The starting design is an antibody Fv against an S1 motif domain-containing protein from Actinomycetes. Every structure and outcome here comes from a prediction model, with no binding measured.

Target: MSENSSWPQFVAAHAEGGVLDGVVARVLPFGAFVEVAPGIHGLLVTGAAEVPEAGTRLPVRIERIDVERRRFSLVKA

Starting design: VH: QVQLQESGPGLVKPSQTLSLTCSFSGFSIDGEEDIEGWIRQPSGKGLEWLAHIFVGIIVFYNPSLKSRLTISKDTSKNQVSLKITSVTAADTAVYFCAHMSLGPPLKSYWGQGTLVTVSS VL: DIQMTQSTSSLSASVGDRVTITCRASQSISSYLNWYQQKPGKAVKLLIYYASNLYSGVPSRFSGSGSGTDYTLTISSLQQEDFATYFCQQYYSPQWTFGQGTKLEIK

Computed backbone of the complex, before any changes:
């Protein structure tokens, strides 16, 4: 979830929201880590029945972001 | 060595706020897959999950208690805290903090627990 | 929420016995199930994760099996140190729930 040099640019580019093109990097029981930019992952929480498979491409939006901790959550767009 | 240590007041009067802190040593709780949480066990009873914080941003609370619970995480102090407002005798229990990393491999660590008694 | 049921609240057995403890979920949990051991006055210890994976440092006499809604913890040859209460726990949902526990008493 954290990238030293690319995180500030990501936050600046996407602070106002919008749809991101995500790729599922890792599956969890009730969600997934989704890569939305090189080396930048957010947490998608869906519920177990709706978890996409690894490698799936899907549109997402930032739901919550913690700029200081370099963490953010996603929802399906 | 990995260690989780709960600290709390021991005795709390009814209607007060119970505050608990879990200190982690032997690893940092700033991981991307970390889940930290609180579980309690009243004497002679089963385990009741209270709350956890997922990757430092998403909080889940036990629905039957959620209006009274607040969980927070301070990664600079390597600590997780729980507050329970408006306590009653039903809140008397051993309180455990726990960490789970989903892996692979899955890792799981629990504290030894701290007894909190609610009594007037 | 997902209810976890351990229908047997206590068992008595002798050293050397094979012991089976069962756990049933109110819906399929896709093997997202842990087994824990709790001894009086001690921290809870993970034994089995993802229904069947033996946790590091846990003796090989412990094993887990099952899928869907029905899960089993087995102790193949009971030892004196195995008297404890055993809990199943699902993590399929972010709202964790535990079985009521099965207390294993050694004769």
């Amino acid at each position: 979830m954290s990238e030293n040099s690319s995180w500030p640019q990501f936050v600046a580019a996407h602070a106002e929201g919008g749809v991101l093109d995500g790729v599922v990097a890792r599956v969890l029981p009730f969600g997934a880590f989704v890569e939305v930019a090189p080396g930048i992952h957010g947490l998608l929480v869906t519920g177990a029945a709706e978890v996409p498979e690894a490698g799936t491409r899907l549109p997402v939006r930032i739901e919550r972001i913690d700029v200081e901790r370099r963490r953010f959550s996603l929802v399906k767009a | 060595q990995v260690q989780l240590q709960e600290s709390g007041p021991g005795l709390v009067k009814p209607s007060q706020t119970l505050s608990l802190t879990c200190s982690f040593s032997g690893f940092s709780i700033d991981g991307e897959e970390d889940i930290e949480g609180w579980i309690r066990q009243p004497s002679g009873k089963g385990l009741e999950w209270l709350a956890h914080i997922f990757v430092g941003i998403i909080v889940f609370y036990n629905p039957s208690l959620k209006s009274r619970l607040t969980i927070s995480k301070d990664t600079s102090k390597n600590q997780v805290s729980l507050k329970i407002t408006s306590v009653t005798a039903a809140d008397t229990a051993v309180y455990f903090c726990a960490h789970m990393s989903l892996g692979p491999p899955l890792k799981s660590y629990w504290g030894q627990g701290t007894l909190v008694t609610v009594s007037s | 929420d997902i209810q976890m049921t351990q229908s047997t609240s206590s068992l008595s057995a002798s050293v050397g016995d094979r012991v089976t403890i069962t756990c049933r979920a109110s819906q399929s949990i896709s093997s997202y199930l842990n087994w824990y051991q709790q001894k009086p006055g001690k921290a809870v210890k993970l034994l089995i994760y993802y229904a069947s994976n033996l946790y590091s440092g846990v003796p090989s006499r412990f094993s887990g099996s099952g899928s869907g809604t029905d899960y089993t913890l087995t102790i193949s040859s009971l030892q004196q140190e195995d008297f404890a209460t055993y809990f199943c726990q699902q993590y399929y949902s972010p709202q964790w729930t535990f079985g009521q526990g099965t207390k294993l008493e050694i004769k």

Binder residues are marked HC (heavy chain) or LC (light chain), and unmarked residues belong to the target. Numbering is sequential along each chain.

CDR-H2 lies across the target's strands, with HC F54 on L28, F30 and L43, HC I57 on R64, I65, R71 and F72, HC I58 on L43, V45 and S73, and HC F60 on V45. HC L102, LC Y32 and LC Y91 gather around the loop residue P29. HC E33 forms a salt bridge with R26.

## Trial 1

HC V55→E is expected to leave affinity about the same. The valine only grazes L43 and R71, whereas glutamate rests on F33 and L43, pairs with R71 and makes a backbone hydrogen bond to R69. Framework HC K73 also comes near R69, and their like charges may offset the gain. The working design stays unchanged.

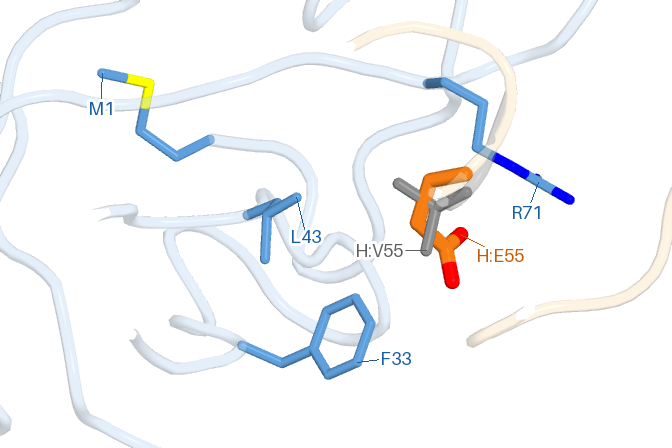
HC V55→E with M1, F33, L43 and R71, showing the old side chain in gray, the new in orange and target residues in blue. In every panel, a dashed line is a polar contact in that particular model; some don't hold up in repeat predictions, and the text doesn't count them.

## Trial 2

HC E33→G + HC F60→N is expected to reduce affinity and is dropped. Glycine removes the side chain that meets R26 and F33, while asparagine replaces a ring on hydrophobic V45 with a small polar group. The variant cannot be placed reliably, and either substitution could be responsible.

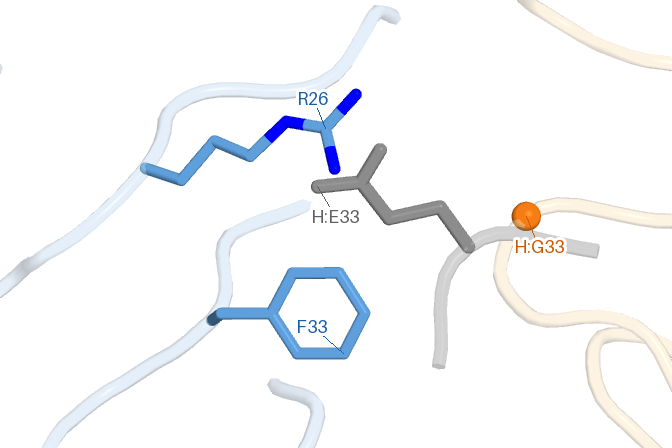
HC E33→G beside R26 and F33.

## Trial 3

With HC E33→G + HC I57→Q, the design is expected to be a weaker binder, so neither is kept. Its binding position is uncertain. Besides losing the glutamate on R26, it gives up an isoleucine nestled among R64, I65, R71 and F72, where polar, flexible glutamine may fit less snugly.

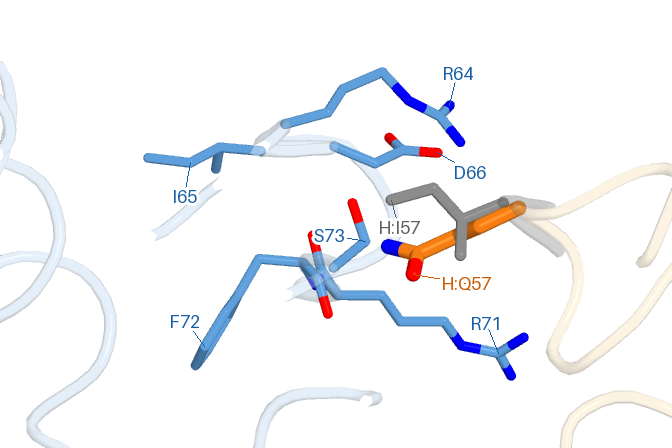
HC I57→Q among R64, I65, D66, R71, F72 and S73.

## Trial 4

HC E33→A + HC P104→D is expected to make little difference to affinity. Alanine gives up the R26 salt bridge and only brushes R26 and F33. The proline's faint touch on R26 gives way to an aspartate with no steady partner. HC V55 gains packing on L43, but HC I57 leaves R64 and HC G103 loses its backbone hydrogen bond to R26. The pair is not adopted.

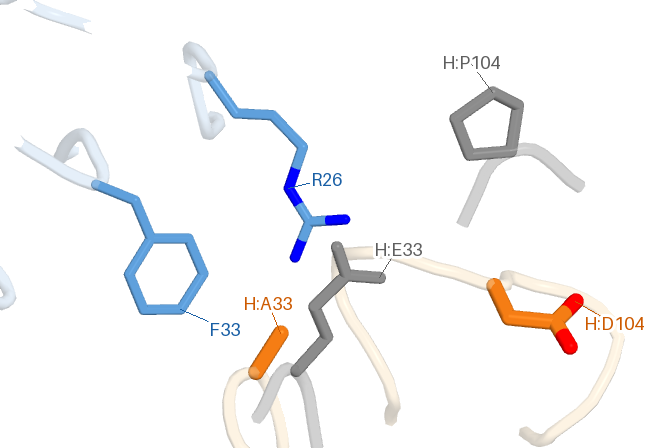
HC E33→A + HC P104→D near R26 and F33.

## Trial 5

HC E33→G + LC Y92→W is expected to reduce affinity, leaving the working design as it is. The glutamate's contacts with R26 and F33 are removed, and the tyrosine on A48 becomes a bulkier ring, with no dependable placement to inspect. Every pairing with HC G33 has fared poorly, which casts suspicion on glycine without isolating it.

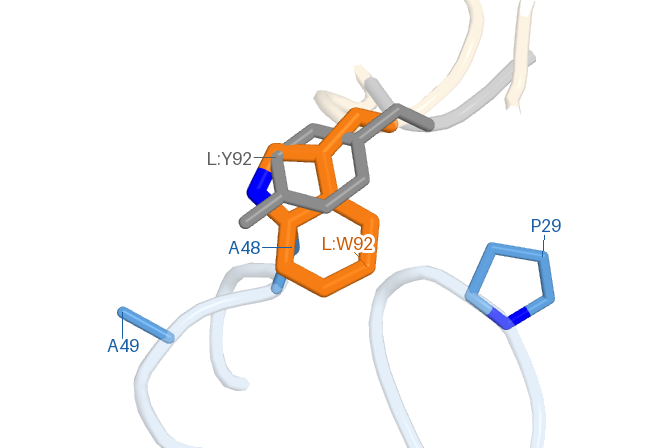
LC Y92→W with P29, A48 and A49.

## Trial 6

For HC G31→S + HC E32→Y, expected affinity is essentially unchanged. Serine, like glycine, hardly reaches R71. Tyrosine trades the glutamate's hydrogen bond to the M1 backbone for packing against F33 and H41, while HC L102 and LC Y91 come off P29. Gains and losses may cancel, and the pair is set aside.

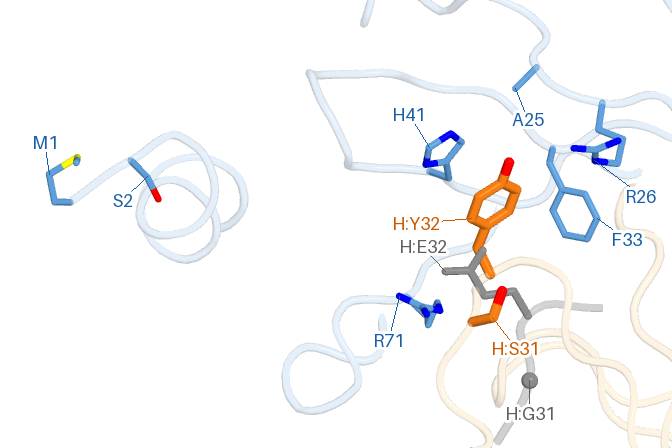
HC G31→S + HC E32→Y with target residues including M1, F33, H41 and R71.

## Trial 7

HC F54→P + HC G103→H is expected to give a weaker binder and is discarded. No trustworthy complex emerges. Proline probably cannot cover L28, F30 and L43 as phenylalanine does, and histidine may disturb the backbone hydrogen bond from HC G103 to R26.

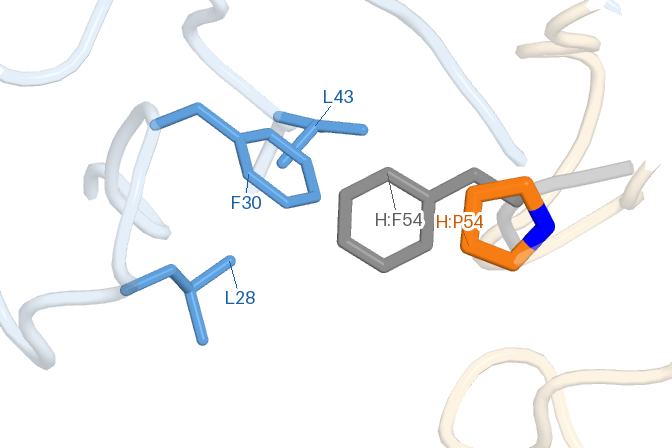
HC F54→P laid onto the earlier design's pose, with L28, F30 and L43.

## Trial 8

HC E33→A alone is expected to enhance affinity, and it enters the working design. The R26 salt bridge disappears, leaving light contact with R26 and F33, and HC V55 settles onto L43. The bridge thus appears dispensable. A small side chain may let its neighbors sit closer, while glycine may leave the loop too flexible. The comparison also suggests that HC P104→D cancels this benefit in trial 4.

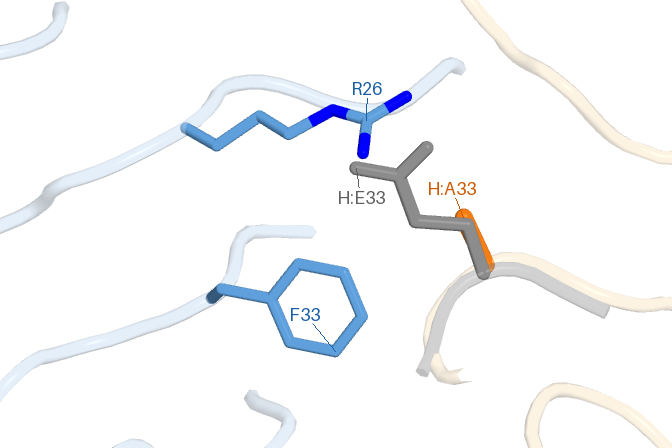
HC E33→A next to R26 and F33.

## Trial 9

HC L102→I + LC Y32→L is expected to reduce affinity sharply, and both are dropped. Each original residue presses on P29, and the variant has no reliable docked position. Aromatic rings stack well against proline, so losing tyrosine is a plausible cause, though isoleucine's different branching could also matter.

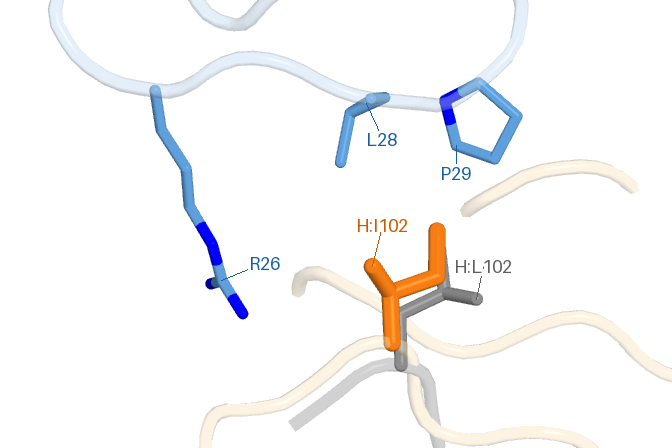
HC L102→I with R26, L28 and P29.

## Trial 10

The variant with HC E32→F + LC Y32→Q is expected to be a much weaker binder and is not retained. HC E32 only skims F33 and R71 in the working design, whereas LC Y32 lies against P29. The new contacts are uncertain, but an aromatic at HC position 32 is tolerated in trial 6, making the LC substitution the likelier cause.

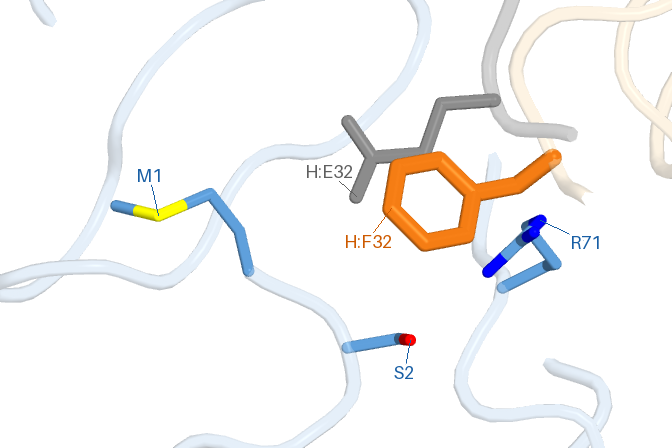
HC E32→F laid onto the earlier design's pose, with M1, S2 and R71.

## Trial 11

HC I58→V + HC V59→E is expected to enhance affinity, and both join the working design. At HC position 58, the smaller valine keeps L43 and exchanges S73 for V45. HC V59 has no lasting target contact, but its glutamate replacement forms a salt bridge with R64. Adding a charge pair while preserving hydrophobic packing is a reasonable explanation, although neither substitution is tested alone.

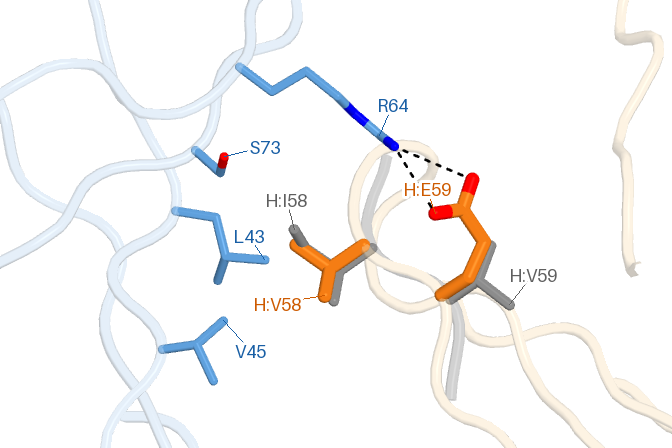
HC I58→V + HC V59→E with L43, V45, R64 and S73.

## Trial 12

HC E32→D + HC F54→H is expected to reduce affinity greatly, so the working design stands. The model finds no convincing arrangement. Aspartate shortens a side chain with only marginal contact to F33 and R71, while histidine puts a smaller, more polar ring where phenylalanine covers L28, F30 and L43. The latter seems more disruptive, consistent with trial 7.

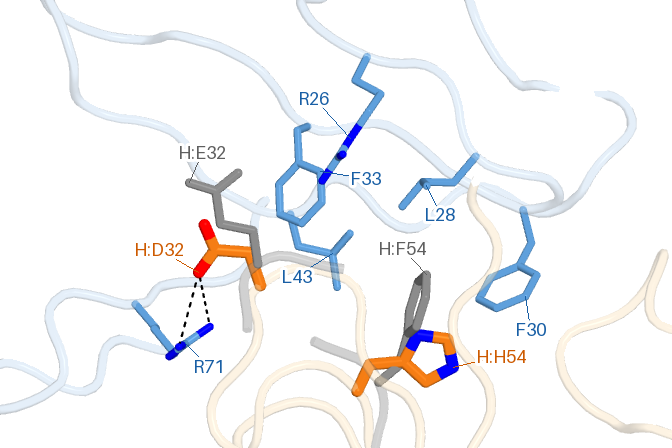
HC E32→D + HC F54→H with R26, L28, F30, F33, L43 and R71.

## Trial 13

With HC V55→D + HC G103→D, the design is expected to be a stronger binder, and both are carried forward. HC D55 keeps the valine's contact with F33 but exchanges L43 packing and a backbone hydrogen bond to R71 for an R71 salt bridge. HC D103 replaces glycine's backbone hydrogen bond to R26 with a salt bridge. HC L102 gains a backbone hydrogen bond to R26 and HC E32 a hydrogen bond to H41, though HC K73 approaches the like-charged R69.

Pairing acids with both arginines probably helps. Their shares are unknown, and trial 1 shows that bridging to R71 does not guarantee a gain.

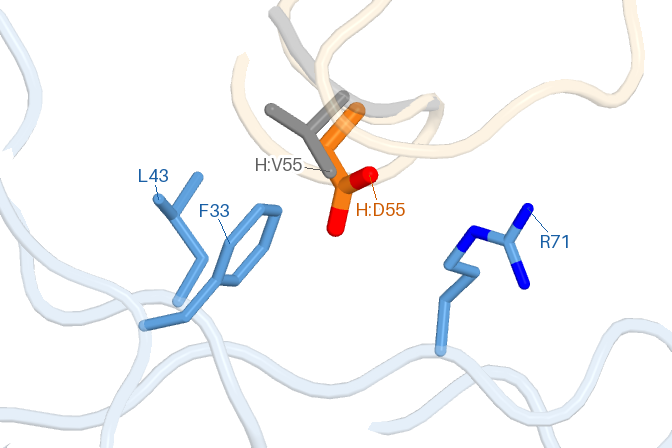
HC V55→D beside F33, L43 and R71.

## Trial 14

HC D103→Y + LC P94→W is expected to reduce affinity and is not kept. Tyrosine spreads over R26, L28 and F33, but the salt bridge to R26 goes, as does the HC L102 backbone hydrogen bond to it. Tryptophan contacts F30, as proline does. The added packing may not repay the lost polar bonds, though the bulk of LC W94 could contribute.

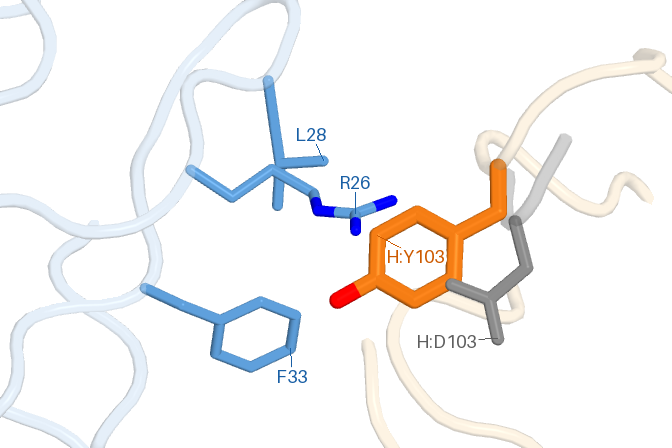
HC D103→Y with R26, L28 and F33.

## Trial 15

HC V58→Y + LC P94→E is expected to yield a far weaker binder and is set aside. Tyrosine retains L43 and V45, adds S73 and hydrogen bonds to E63, but HC I57 loses L43 and S73. LC E94 still meets F30. The contacts alone do not explain so large a drop. Crowding of HC I57, or a charge replacing rigid proline against a hydrophobic ring, may be involved.

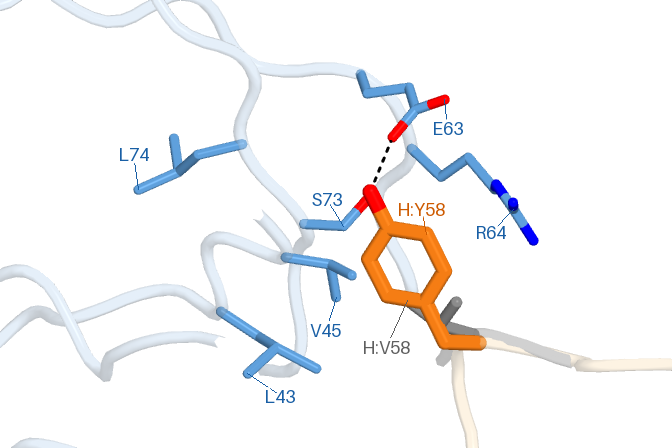
HC V58→Y among L43, V45, E63, R64, S73 and L74.

## Trial 16

HC D55→K + LC Y32→L is expected to reduce affinity severely, and neither is adopted. The variant's placement is unreliable. Lysine replaces the acid that touches F33 and pairs with R71, probably turning attraction into repulsion. Leucine again removes the ring from P29, so the charge reversal cannot take sole blame.

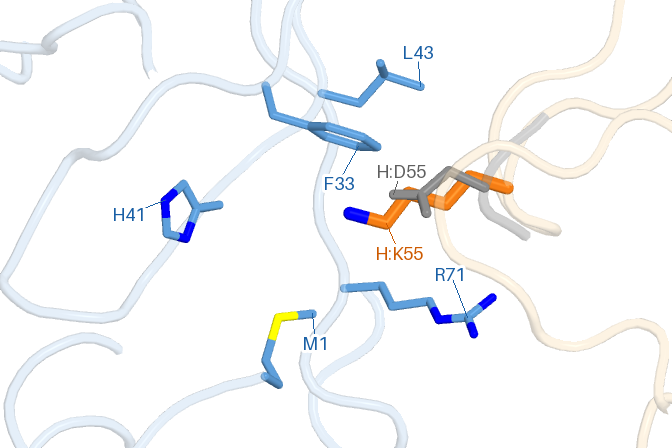
HC D55→K with M1, F33, H41, L43 and R71.

## Final design

The best design overall comes from trial 13: VH: QVQLQESGPGLVKPSQTLSLTCSFSGFSIDGEADIEGWIRQPSGKGLEWLAHIFDGIVEFYNPSLKSRLTISKDTSKNQVSLKITSVTAADTAVYFCAHMSLDPPLKSYWGQGTLVTVSS VL: DIQMTQSTSSLSASVGDRVTITCRASQSISSYLNWYQQKPGKAVKLLIYYASNLYSGVPSRFSGSGSGTDYTLTISSLQQEDFATYFCQQYYSPQWTFGQGTKLEIK

It carries HC E33→A + HC V55→D + HC I58→V + HC V59→E + HC G103→D. It is expected to be a far stronger binder than the start, and its interface is modelled with moderate confidence.

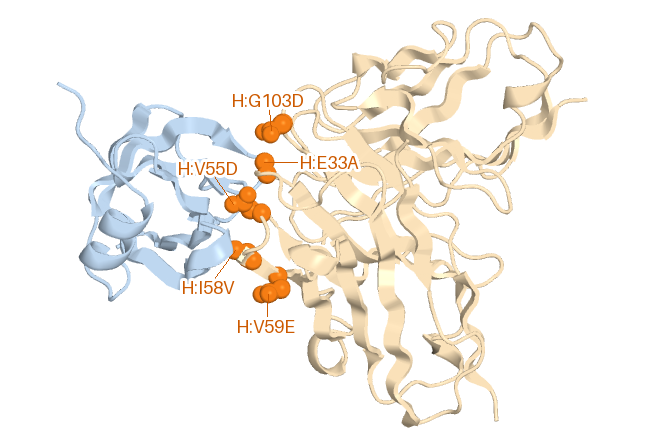
The final complex, with the target pale blue, the binder pale orange and side chains that differ from the start as orange spheres.

## What this target wants

The predictions favor a hydrophobic center edged with acids. HC F54, HC I57, HC V58 and HC F60 cover the surface around F30, L43, V45 and F72. HC L102, LC Y32 and LC Y91 enclose P29, and LC P94 rests on F30. Around them, HC D55, HC E59 and HC D103 pair with R71, R64 and R26, respectively. Acid placement matters: at HC position 33, beside F33, alanine is preferred to glutamate, the only gain traced to a single substitution.

The warnings come from paired substitutions and are less certain. The predictions disfavor replacing HC F54 or LC Y32, making HC I57 or HC F60 polar, and putting glycine at HC position 33 or lysine opposite R71. They also favor keeping LC P94 and avoiding bulky rings at HC positions 58 and 103.